Researcher: The target is bacterial ribonuclease H: MNEWTLYIDGSVDTKSKTGFGAYLLIDASAPTADYQNGIEVKQFDFTSSTKLELQNLLWALSQIRASGCSLTVYTDSQNLVQLPARRSALEENKFKSKKGSLLRNHELYREFFKGMDRFDCQLVMVKGHKRNSEKDTNDKIFTFVDRAARKALRAHQSERI

The starting minibinder is: MSKRIRRKFEKVAEEIEESVEEMQSLLRELESVIKDSGNSGDDSEETEKKIHKLVNDIWTVKEELEETLDELAALLEEAEEQ

Here is the predicted structure of the unmutated complex.
């Protein structure tokens, strides 16, 4: 089976520029109830809120050995969800701003598009919830991933005091 | 508040103002492209490309603003430690 679901989220300490990315990869054709044990977390240094979103996704994709699989990515990042639609403009402008300088994250944008070419990939926005009794399974799983990233960052901050 | 920290807040404020002004300029330009297209009735690949490029520029300004907001958050923590 070549259908996978990926959940990603991260958390950044903007003062230290340290972030933690988390992901959960699920075989959509053979799901398990033990999602929390599958969450992976990684520290990223010298990062930012926008940079970490890209770094975390690319790290998660690098952990998938299969190629050409169907992949659905759940994220709360508007930047990631919109990035595929920006591909033509970014490539035509050679990843430069209107002022002619390279965009801050130009290398990560190029790697993002290579990842989109490697997988049959869809990015799906996880919308904010208002009523917890109305959360579907995706919302609940995303919450676990979000909490894992934030917990790792808080633990790291405590060690640095 | 120290002179150094105050200068950093002033720089962040200037960056935010610049981003807002650029966003306003891009939105006005987008509005103009849409209005001109509707007036001429001309469906063109050129118009669609112009809109797409303007939308991409708006996303770029948003990303730059988000970096500036990270800097602001860091400054607020630094100021609280004073």
């Amino acid at each position: 089976m070549n259908e996978w679901t990926l959940y990603i989220d991260g958390s950044v300490d903007t003062k230290s520029k340290t972030g933690f990315g988390a992901y959960l990869l699920i075989d959509a054709s053979a799901p398990t109830a033990d999602y929390q044990n599958g969450i992976e977390v990684k520290q990223f240094d010298f990062t930012s809120s926008t940079k970490l979103e890209l770094q975390n996704l690319l790290w998660a994709l690098s952990q998938i050995r299969a190629s050409g699989c169907s992949l659905t990515v759940y994220t709360d990042s508007q930047n990631l969800v919109q990035l595929p639609a920006r591909r033509s403009a970014l490539e035509e402008n050679k990843f430069k701003s209107k002022k002619g300088s390279l965009l801050r994250n130009h290398e990560l944008y190029r790697e993002f598009f290579k990842g989109m070419d490697r997988f049959d990939c869809q990015l799906v926005m996880v919308k904010g919830h208002k009523r917890n009794s109305e959360k579907d399974t995706n919302d609940k799983i995303f919450t676990f991933v979000d909490r894992a990233a934030r917990k790792a960052l808080r633990a790291h901050q405590s060690e640095r005091i | 508040m120290s002179k150094r920290i105050r200068r950093k807040f002033e720089k962040v404020a200037e960056e935010i103002e610049e981003s807002v002004e650029e966003m306003q300029s891009l939105l006005r330009e987008l509005e103009s492209v849409i209005k001109d297209s509707g007036n001429s009735g001309d469906d063109s690949e050129e118009t669609e490309k112009k809109i797409h490029k303007l939308v991409n520029d708006i996303w770029t300004v948003k990303e730059e603003l988000e970096e500036t907001l990270d800097e602001l958050a860091a400054l607020l923590e630094e100021a609280e430690e004073q």

All structures and outcomes here are computed predictions, untested by experiment.

The first trial combines K62H and E67N in the binder's second helix. Lys62 hydrogen-bonds to target Asn79, while Glu67 bonds to target Ser48 and Thr50 and rests against Arg104. Is the predicted binding better, worse or equivalent?

Modeller: Far worse, with no reliable bound arrangement. The shorter side chains may not reach their partners, but neither mutation can be blamed individually.

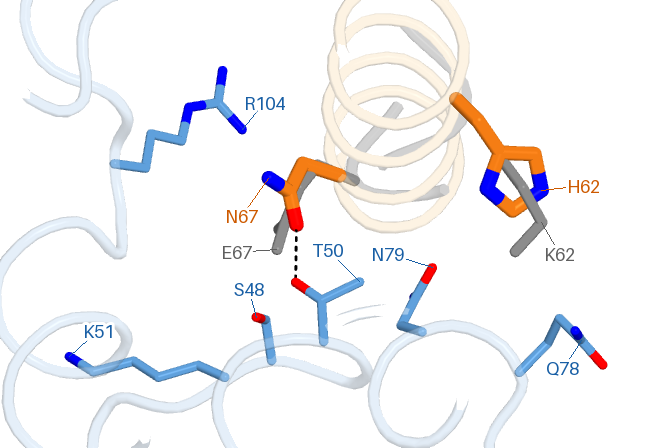
E67N and K62H near target Ser48, Thr50, Asn79 and Arg104, with old side chains gray, new ones orange and target residues blue. Dashes in these pictures mark polar contacts in a single prediction; a bond that most other predictions lack is treated as absent in the text.

Researcher: Next are N56E and E63W. Asn56 hydrogen-bonds to target Arg86 and touches Ala89. Glu63 salt-bridges to that arginine, bonds to target Tyr109 and touches Asn79. Is the pair predicted to be favourable?

Modeller: Strongly unfavourable, again without a dependable complex. Tryptophan cannot form that salt bridge and may crowd the site, though N56E could contribute too.

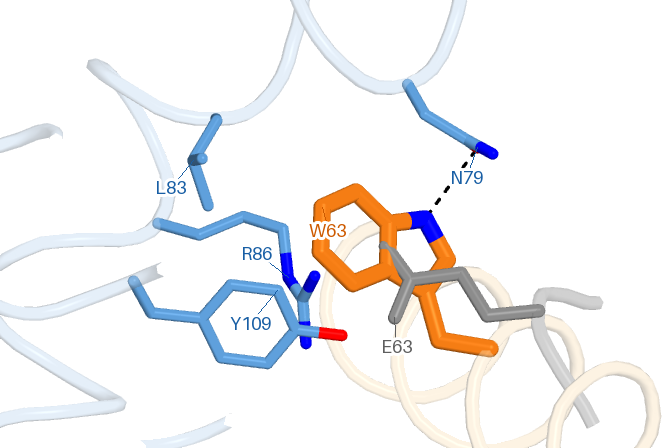
E63W beside target Asn79, Arg86 and Tyr109.

Researcher: Asp57 only grazes target Lys98. Which way does D57P push predicted binding?

Modeller: Sharply downward, and the binder's placement becomes uncertain. Proline lacks a backbone amide hydrogen and probably distorts the binding helix.

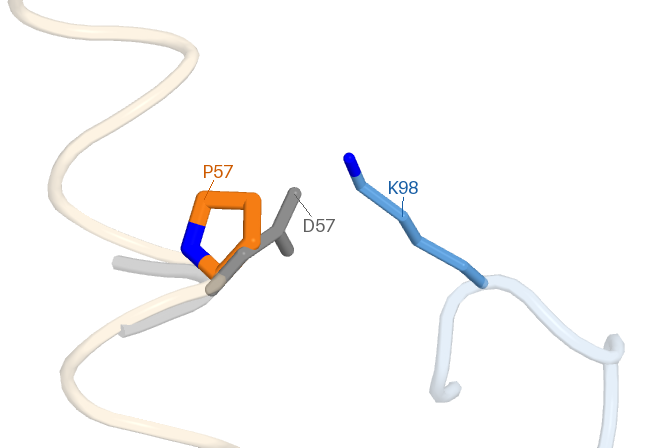
D57P near target Lys98.

Researcher: E67L alone removes the carboxylate that bonds to target Ser48 and Thr50. Is it worth pursuing?

Modeller: Not for predicted binding, which is about unchanged. Leucine lies against target Thr50 and Arg104, and binder Thr60 and Glu64 now touch target Leu103, while some neighbouring contacts go. Packing may offset the lost hydrogen bonds. The baseline stays.

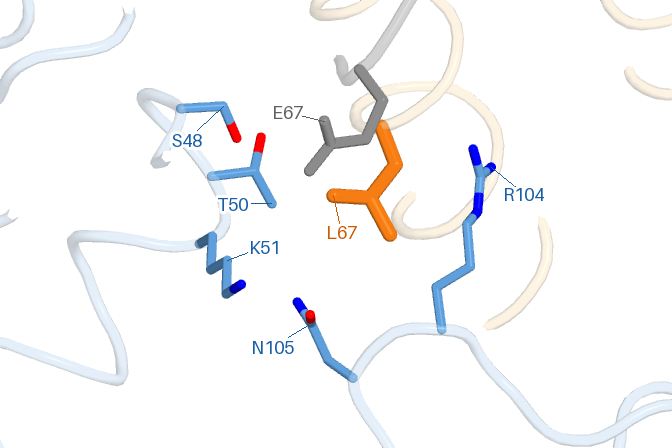
E67L among target Ser48, Thr50 and Arg104.

Researcher: Take K62S with A73Y. Lys62 bonds to target Asn79, and Ala73 brushes target Thr14. Is this a weaker or stronger partner?

Modeller: Much weaker, the prediction suggests. Tyr73 leans on target Thr14, but Ser62 makes no lasting contact. Losing lysine's reach may matter, although the tyrosine's bulk could also hurt.

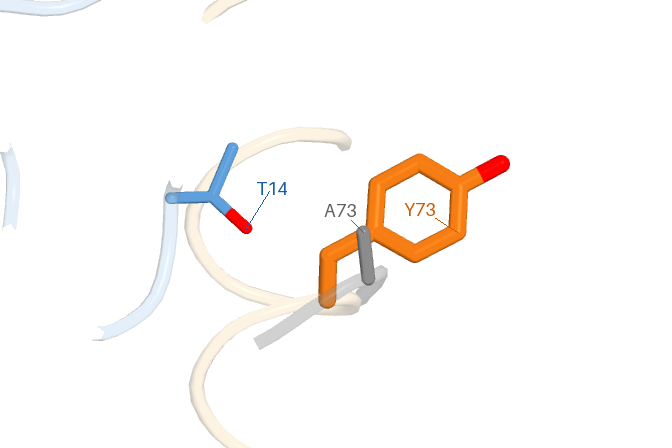
A73Y beside target Thr14.

Researcher: Lys3, in the binder's first helix, has no persistent target contact. Could you say whether K3P is favourable?

Modeller: It is predicted to be neutral and is not kept. Pro3 also stays clear of the target, and a helix's beginning generally tolerates proline better than its middle.

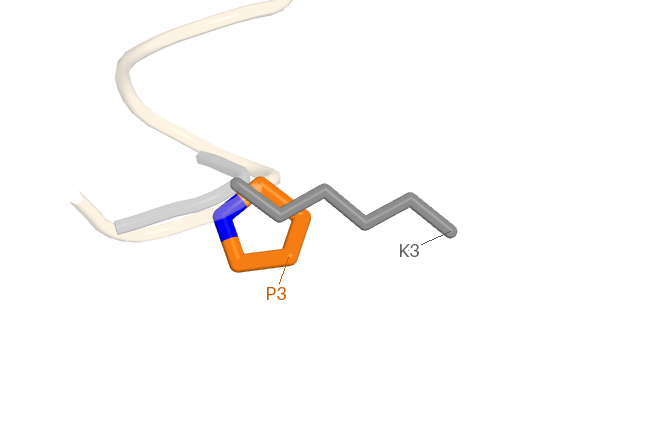
K3P, with no target residue close enough to draw.

Researcher: Trp59 lies across target Gln78, Gln82 and Arg86. Evaluate W59S: better, worse or equivalent?

Modeller: A far worse binder in the prediction. Serine retains only the arginine contact, and new polar links to target Arg104 and Asn105 elsewhere do not compensate. The broad ring probably covers a surface that serine cannot.

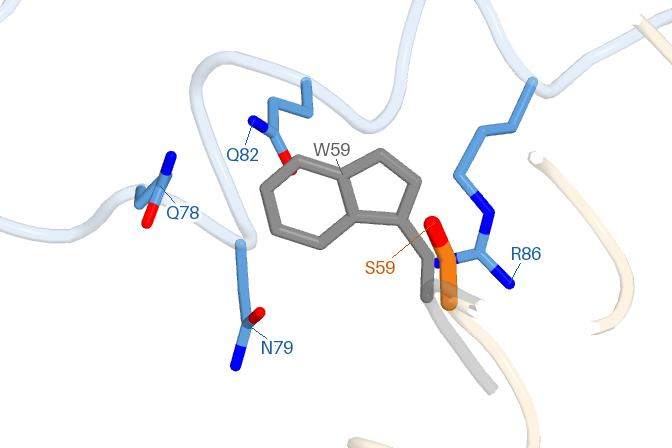
W59S facing target Gln78, Gln82 and Arg86.

Researcher: Asp57 and Ala73 lightly touch target Lys98 and Thr14, respectively. Is D57N with A73L favourable or unfavourable?

Modeller: Very unfavourable for modelled binding. Asn57 grazes target Asn93, Leu73 still only brushes Thr14, and binder Ala74 leaves target Lys15, while salt bridges appear elsewhere. These contacts do not explain so large a drop.

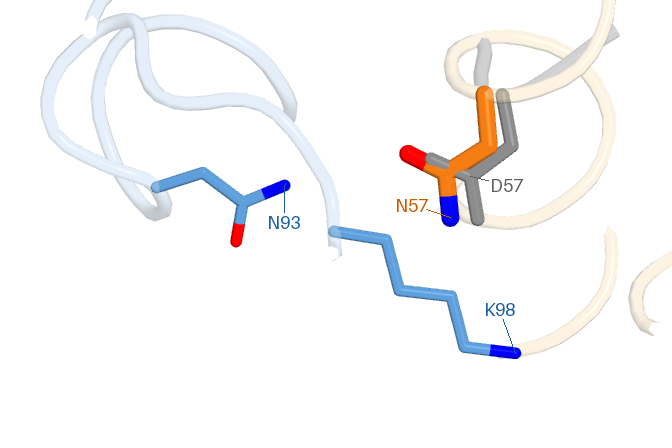
D57N near target Asn93 and Lys98.

Researcher: Thr60 hydrogen-bonds to target Arg86. In which direction does T60N move binding?

Modeller: Upward, as predicted here, so it becomes the baseline. Asn60 keeps that bond and also touches target Leu103, while binder Glu64 gains a salt bridge to target Arg104. The slightly longer amide seems to reach the loop without giving up the arginine.

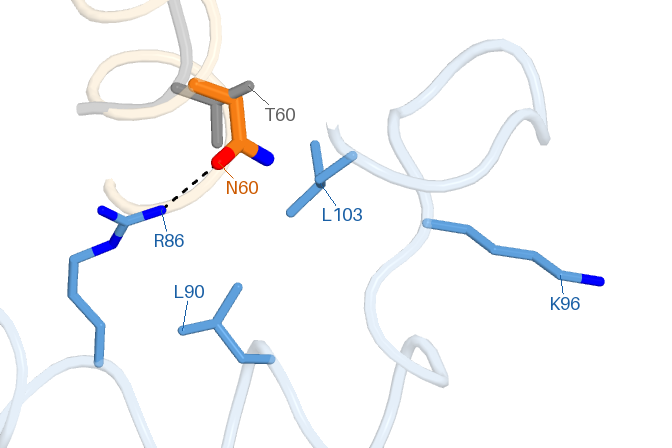
T60N near target Arg86 and Leu103.

Researcher: Lys53 skims target Asn93. Is K53E worth pursuing on the new baseline?

Modeller: Not for binding, which is computed to stay about level. Glu53 sits near the like-charged target Glu92, apparently at little cost, perhaps because this edge is exposed to water. It is dropped.

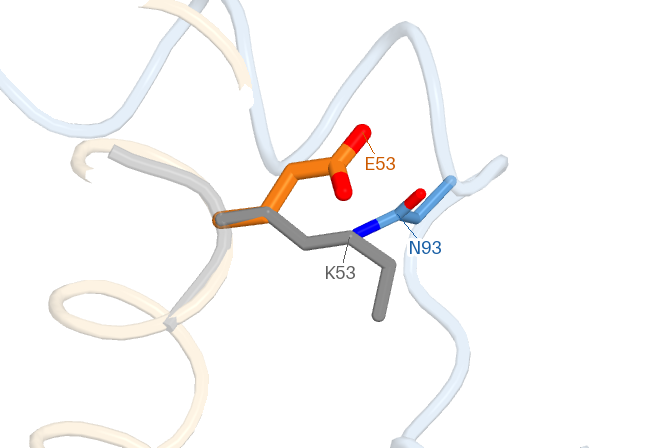
K53E near target Asn93.

Researcher: Now K53L replaces the same lysine, and A74G removes a methyl group resting on target Thr14 and Lys15. Weaker or stronger?

Modeller: Stronger, by the prediction, and both mutations join T60N in the baseline. Leu53 settles against target Ala89, Gly74's backbone hydrogen-bonds to target Thr14, and binder Glu81 adds packing with target Lys15. A hydrophobic contact and a closer approach to the loop could each help; this trial cannot separate them.

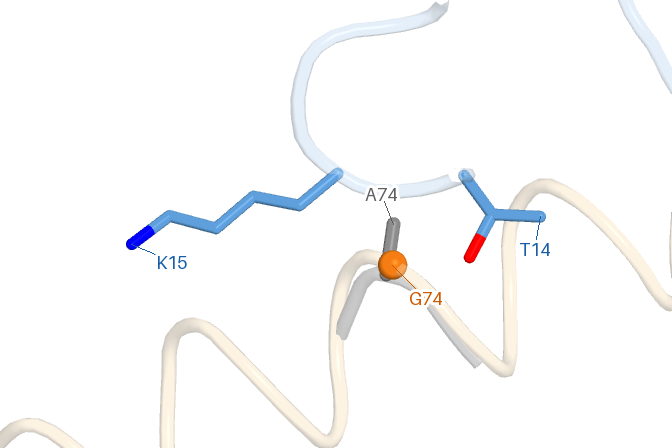
A74G beside target Thr14 and Lys15.

Researcher: Glu66 now bonds to target Thr50 and Asn79, while Glu67 bonds to target Ser48 and touches Arg104. Would E66Q with E67D be a favourable change?

Modeller: No, the prediction is unfavourable. Gln66 bonds to target Ser49 and Asn79, and Asp67 bonds to target Ser48 and Thr50 and salt-bridges to Arg104. Those contacts leave the decline unexplained, though aspartate generally suits helices less well than glutamate.

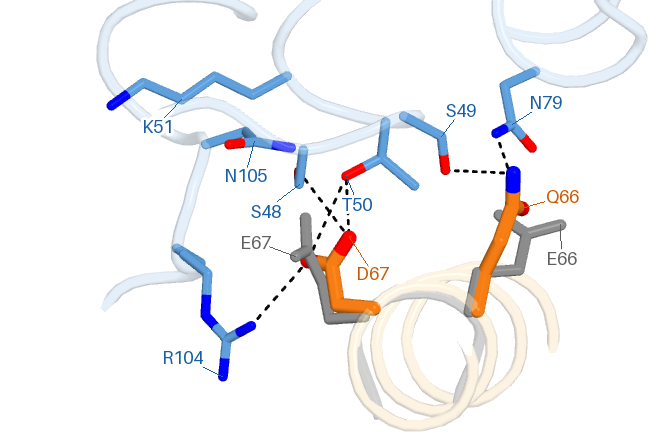
E67D and E66Q near target Ser48, Ser49, Thr50, Asn79 and Arg104.

Researcher: Asn60 contacts target Arg86 and Leu103. Does N60Y make a better, worse or equivalent binder?

Modeller: Far worse, according to the model. Tyrosine touches target Ser97 and Leu103 but loses the bond to Arg86, and binder Leu26 leaves target Lys98. Threonine and asparagine both make that bond, suggesting this position needs a compact polar group.

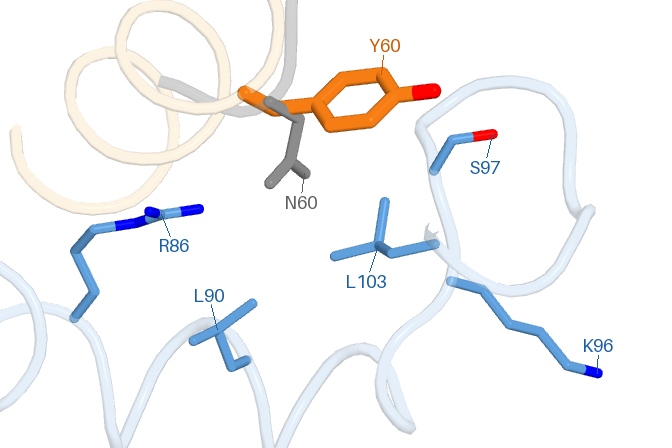
N60Y among target Arg86, Ser97 and Leu103.

Researcher: Consider E66K with G74N. Glu66 bonds to target Thr50 and Asn79, and Gly74's backbone to target Thr14. Favourable or unfavourable?

Modeller: Strongly unfavourable in the prediction. Lys66 trades its partners for target Ser49. Asn74 bonds to target Thr14 and touches Lys15, but binder Asp70 loses its bond to the backbone of target Ser49. Charge reversal, added bulk or both may shift the helix.

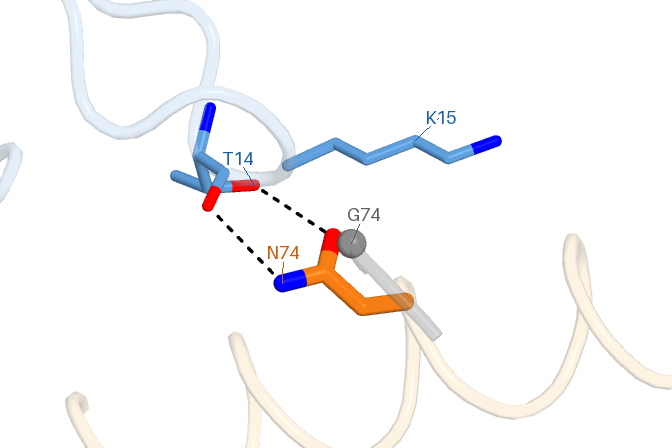
G74N beside target Thr14 and Lys15.

Researcher: E66Q returns with D70E. Glu66 has those same partners, and Asp70 touches target Thr14 and bonds to Ser49's side chain and backbone. Which way does binding go?

Modeller: Nowhere much, by the prediction, so the baseline holds. Gln66 still bonds to target Asn79, and Glu70 preserves the Ser49 bonds while adding contact with Ser48. Keeping these partners may be enough. This also casts suspicion on E67D in the earlier pair, without isolating it.

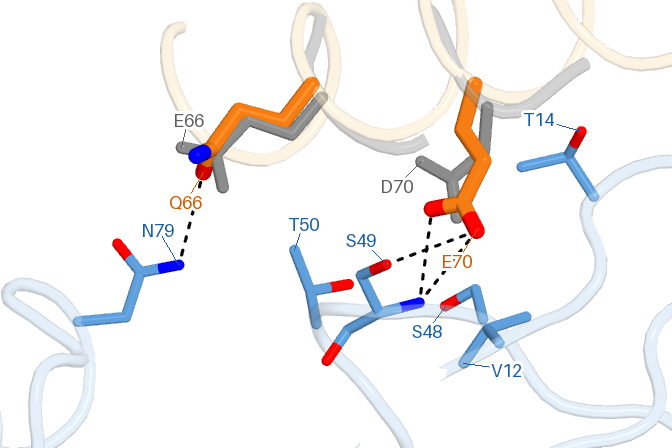
D70E and E66Q near target Thr14, Ser48, Ser49 and Asn79.

Researcher: D70Y replaces that Ser49-bonding aspartate with an aromatic ring. Is it worth pursuing?

Modeller: No, it is predicted to bind worse. Tyrosine spreads over target Val12, Thr14, Lys17, Thr47 and Ser48 and bonds to the backbones of Asp13 and Thr47, but abandons Ser49. Wider contact apparently cannot replace a well-placed carboxylate.

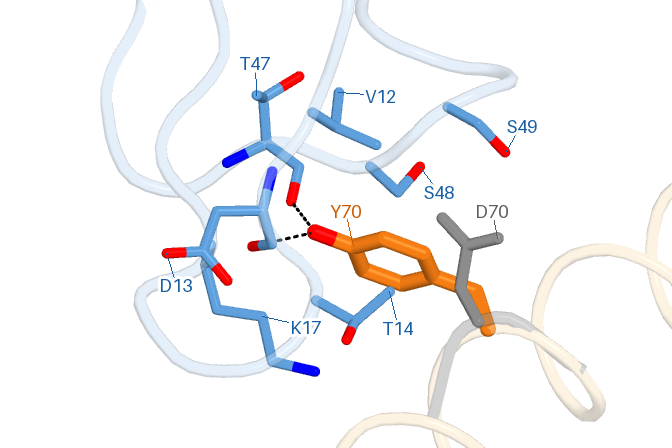
D70Y among target Val12, Asp13, Thr14, Lys17, Thr47, Ser48 and Ser49.

Researcher: Glu22, on the first helix, grazes target Lys98 and Lys99, while Glu81 salt-bridges to target Lys15. Is E22R with E81K a weaker or stronger partner?

Modeller: Weaker, the model suggests. Arg22 sits near target Lys99 and Lys81 near target Lys15, and binder Leu26 loses contact with target Lys98. Repulsion at either site is plausible, as is the cost of the lost salt bridge.

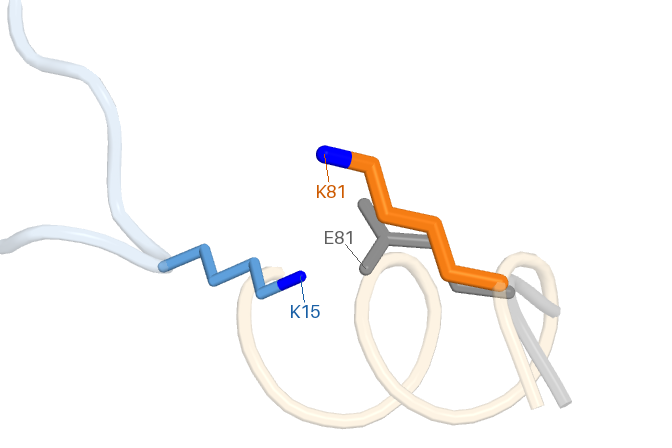
E81K beside target Lys15.

Researcher: Glu78 just brushes target Lys15. Is E78Q a favourable change?

Modeller: It is neutral for predicted binding and is not kept. Gln78 rests against that lysine, and the original charge seems to contribute little.

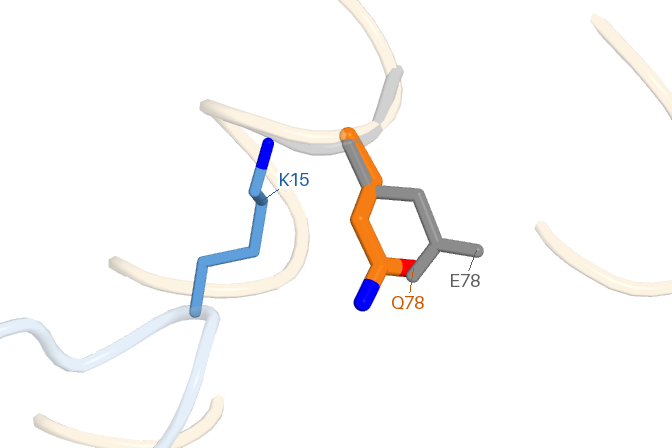
E78Q beside target Lys15.

Researcher: Which design comes out best?

Modeller: The one carrying K53L, T60N and A74G, which has a confidently modelled interface and is predicted to bind better than the start: MSKRIRRKFEKVAEEIEESVEEMQSLLRELESVIKDSGNSGDDSEETEKKIHLLVNDIWNVKEELEETLDELAGLLEEAEEQ

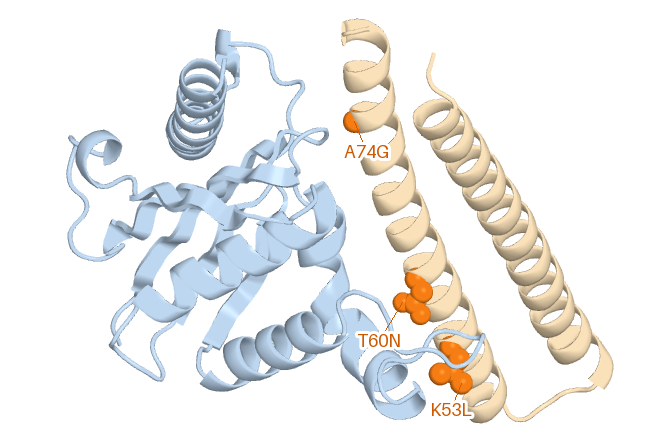
The final complex, with the target pale blue, the binder pale orange and side chains differing from the start as orange spheres.

Researcher: What does this target want from a binder?

Modeller: The predictions favour an unbroken second helix carrying the broad ring of Trp59 over target Gln78, Gln82 and Arg86. Position 60 suits a compact polar side chain, preferably asparagine, bonding to that arginine, and position 70 a carboxylate for target Ser49. Leu53 and Gly74 are favoured as a pair, while position 67 tolerates leucine.

Evidence from paired mutations is less certain, but supports keeping binder Asn56 and Glu63 at target Arg86, Lys62 and a glutamate or glutamine at 66 by target Asn79, and Glu81 opposite target Lys15. The predictions argue against mid-helix proline, shrinking Trp59, tyrosine at 60 or 70 and, more tentatively, bulk at 73 or positive charges facing the target's lysines.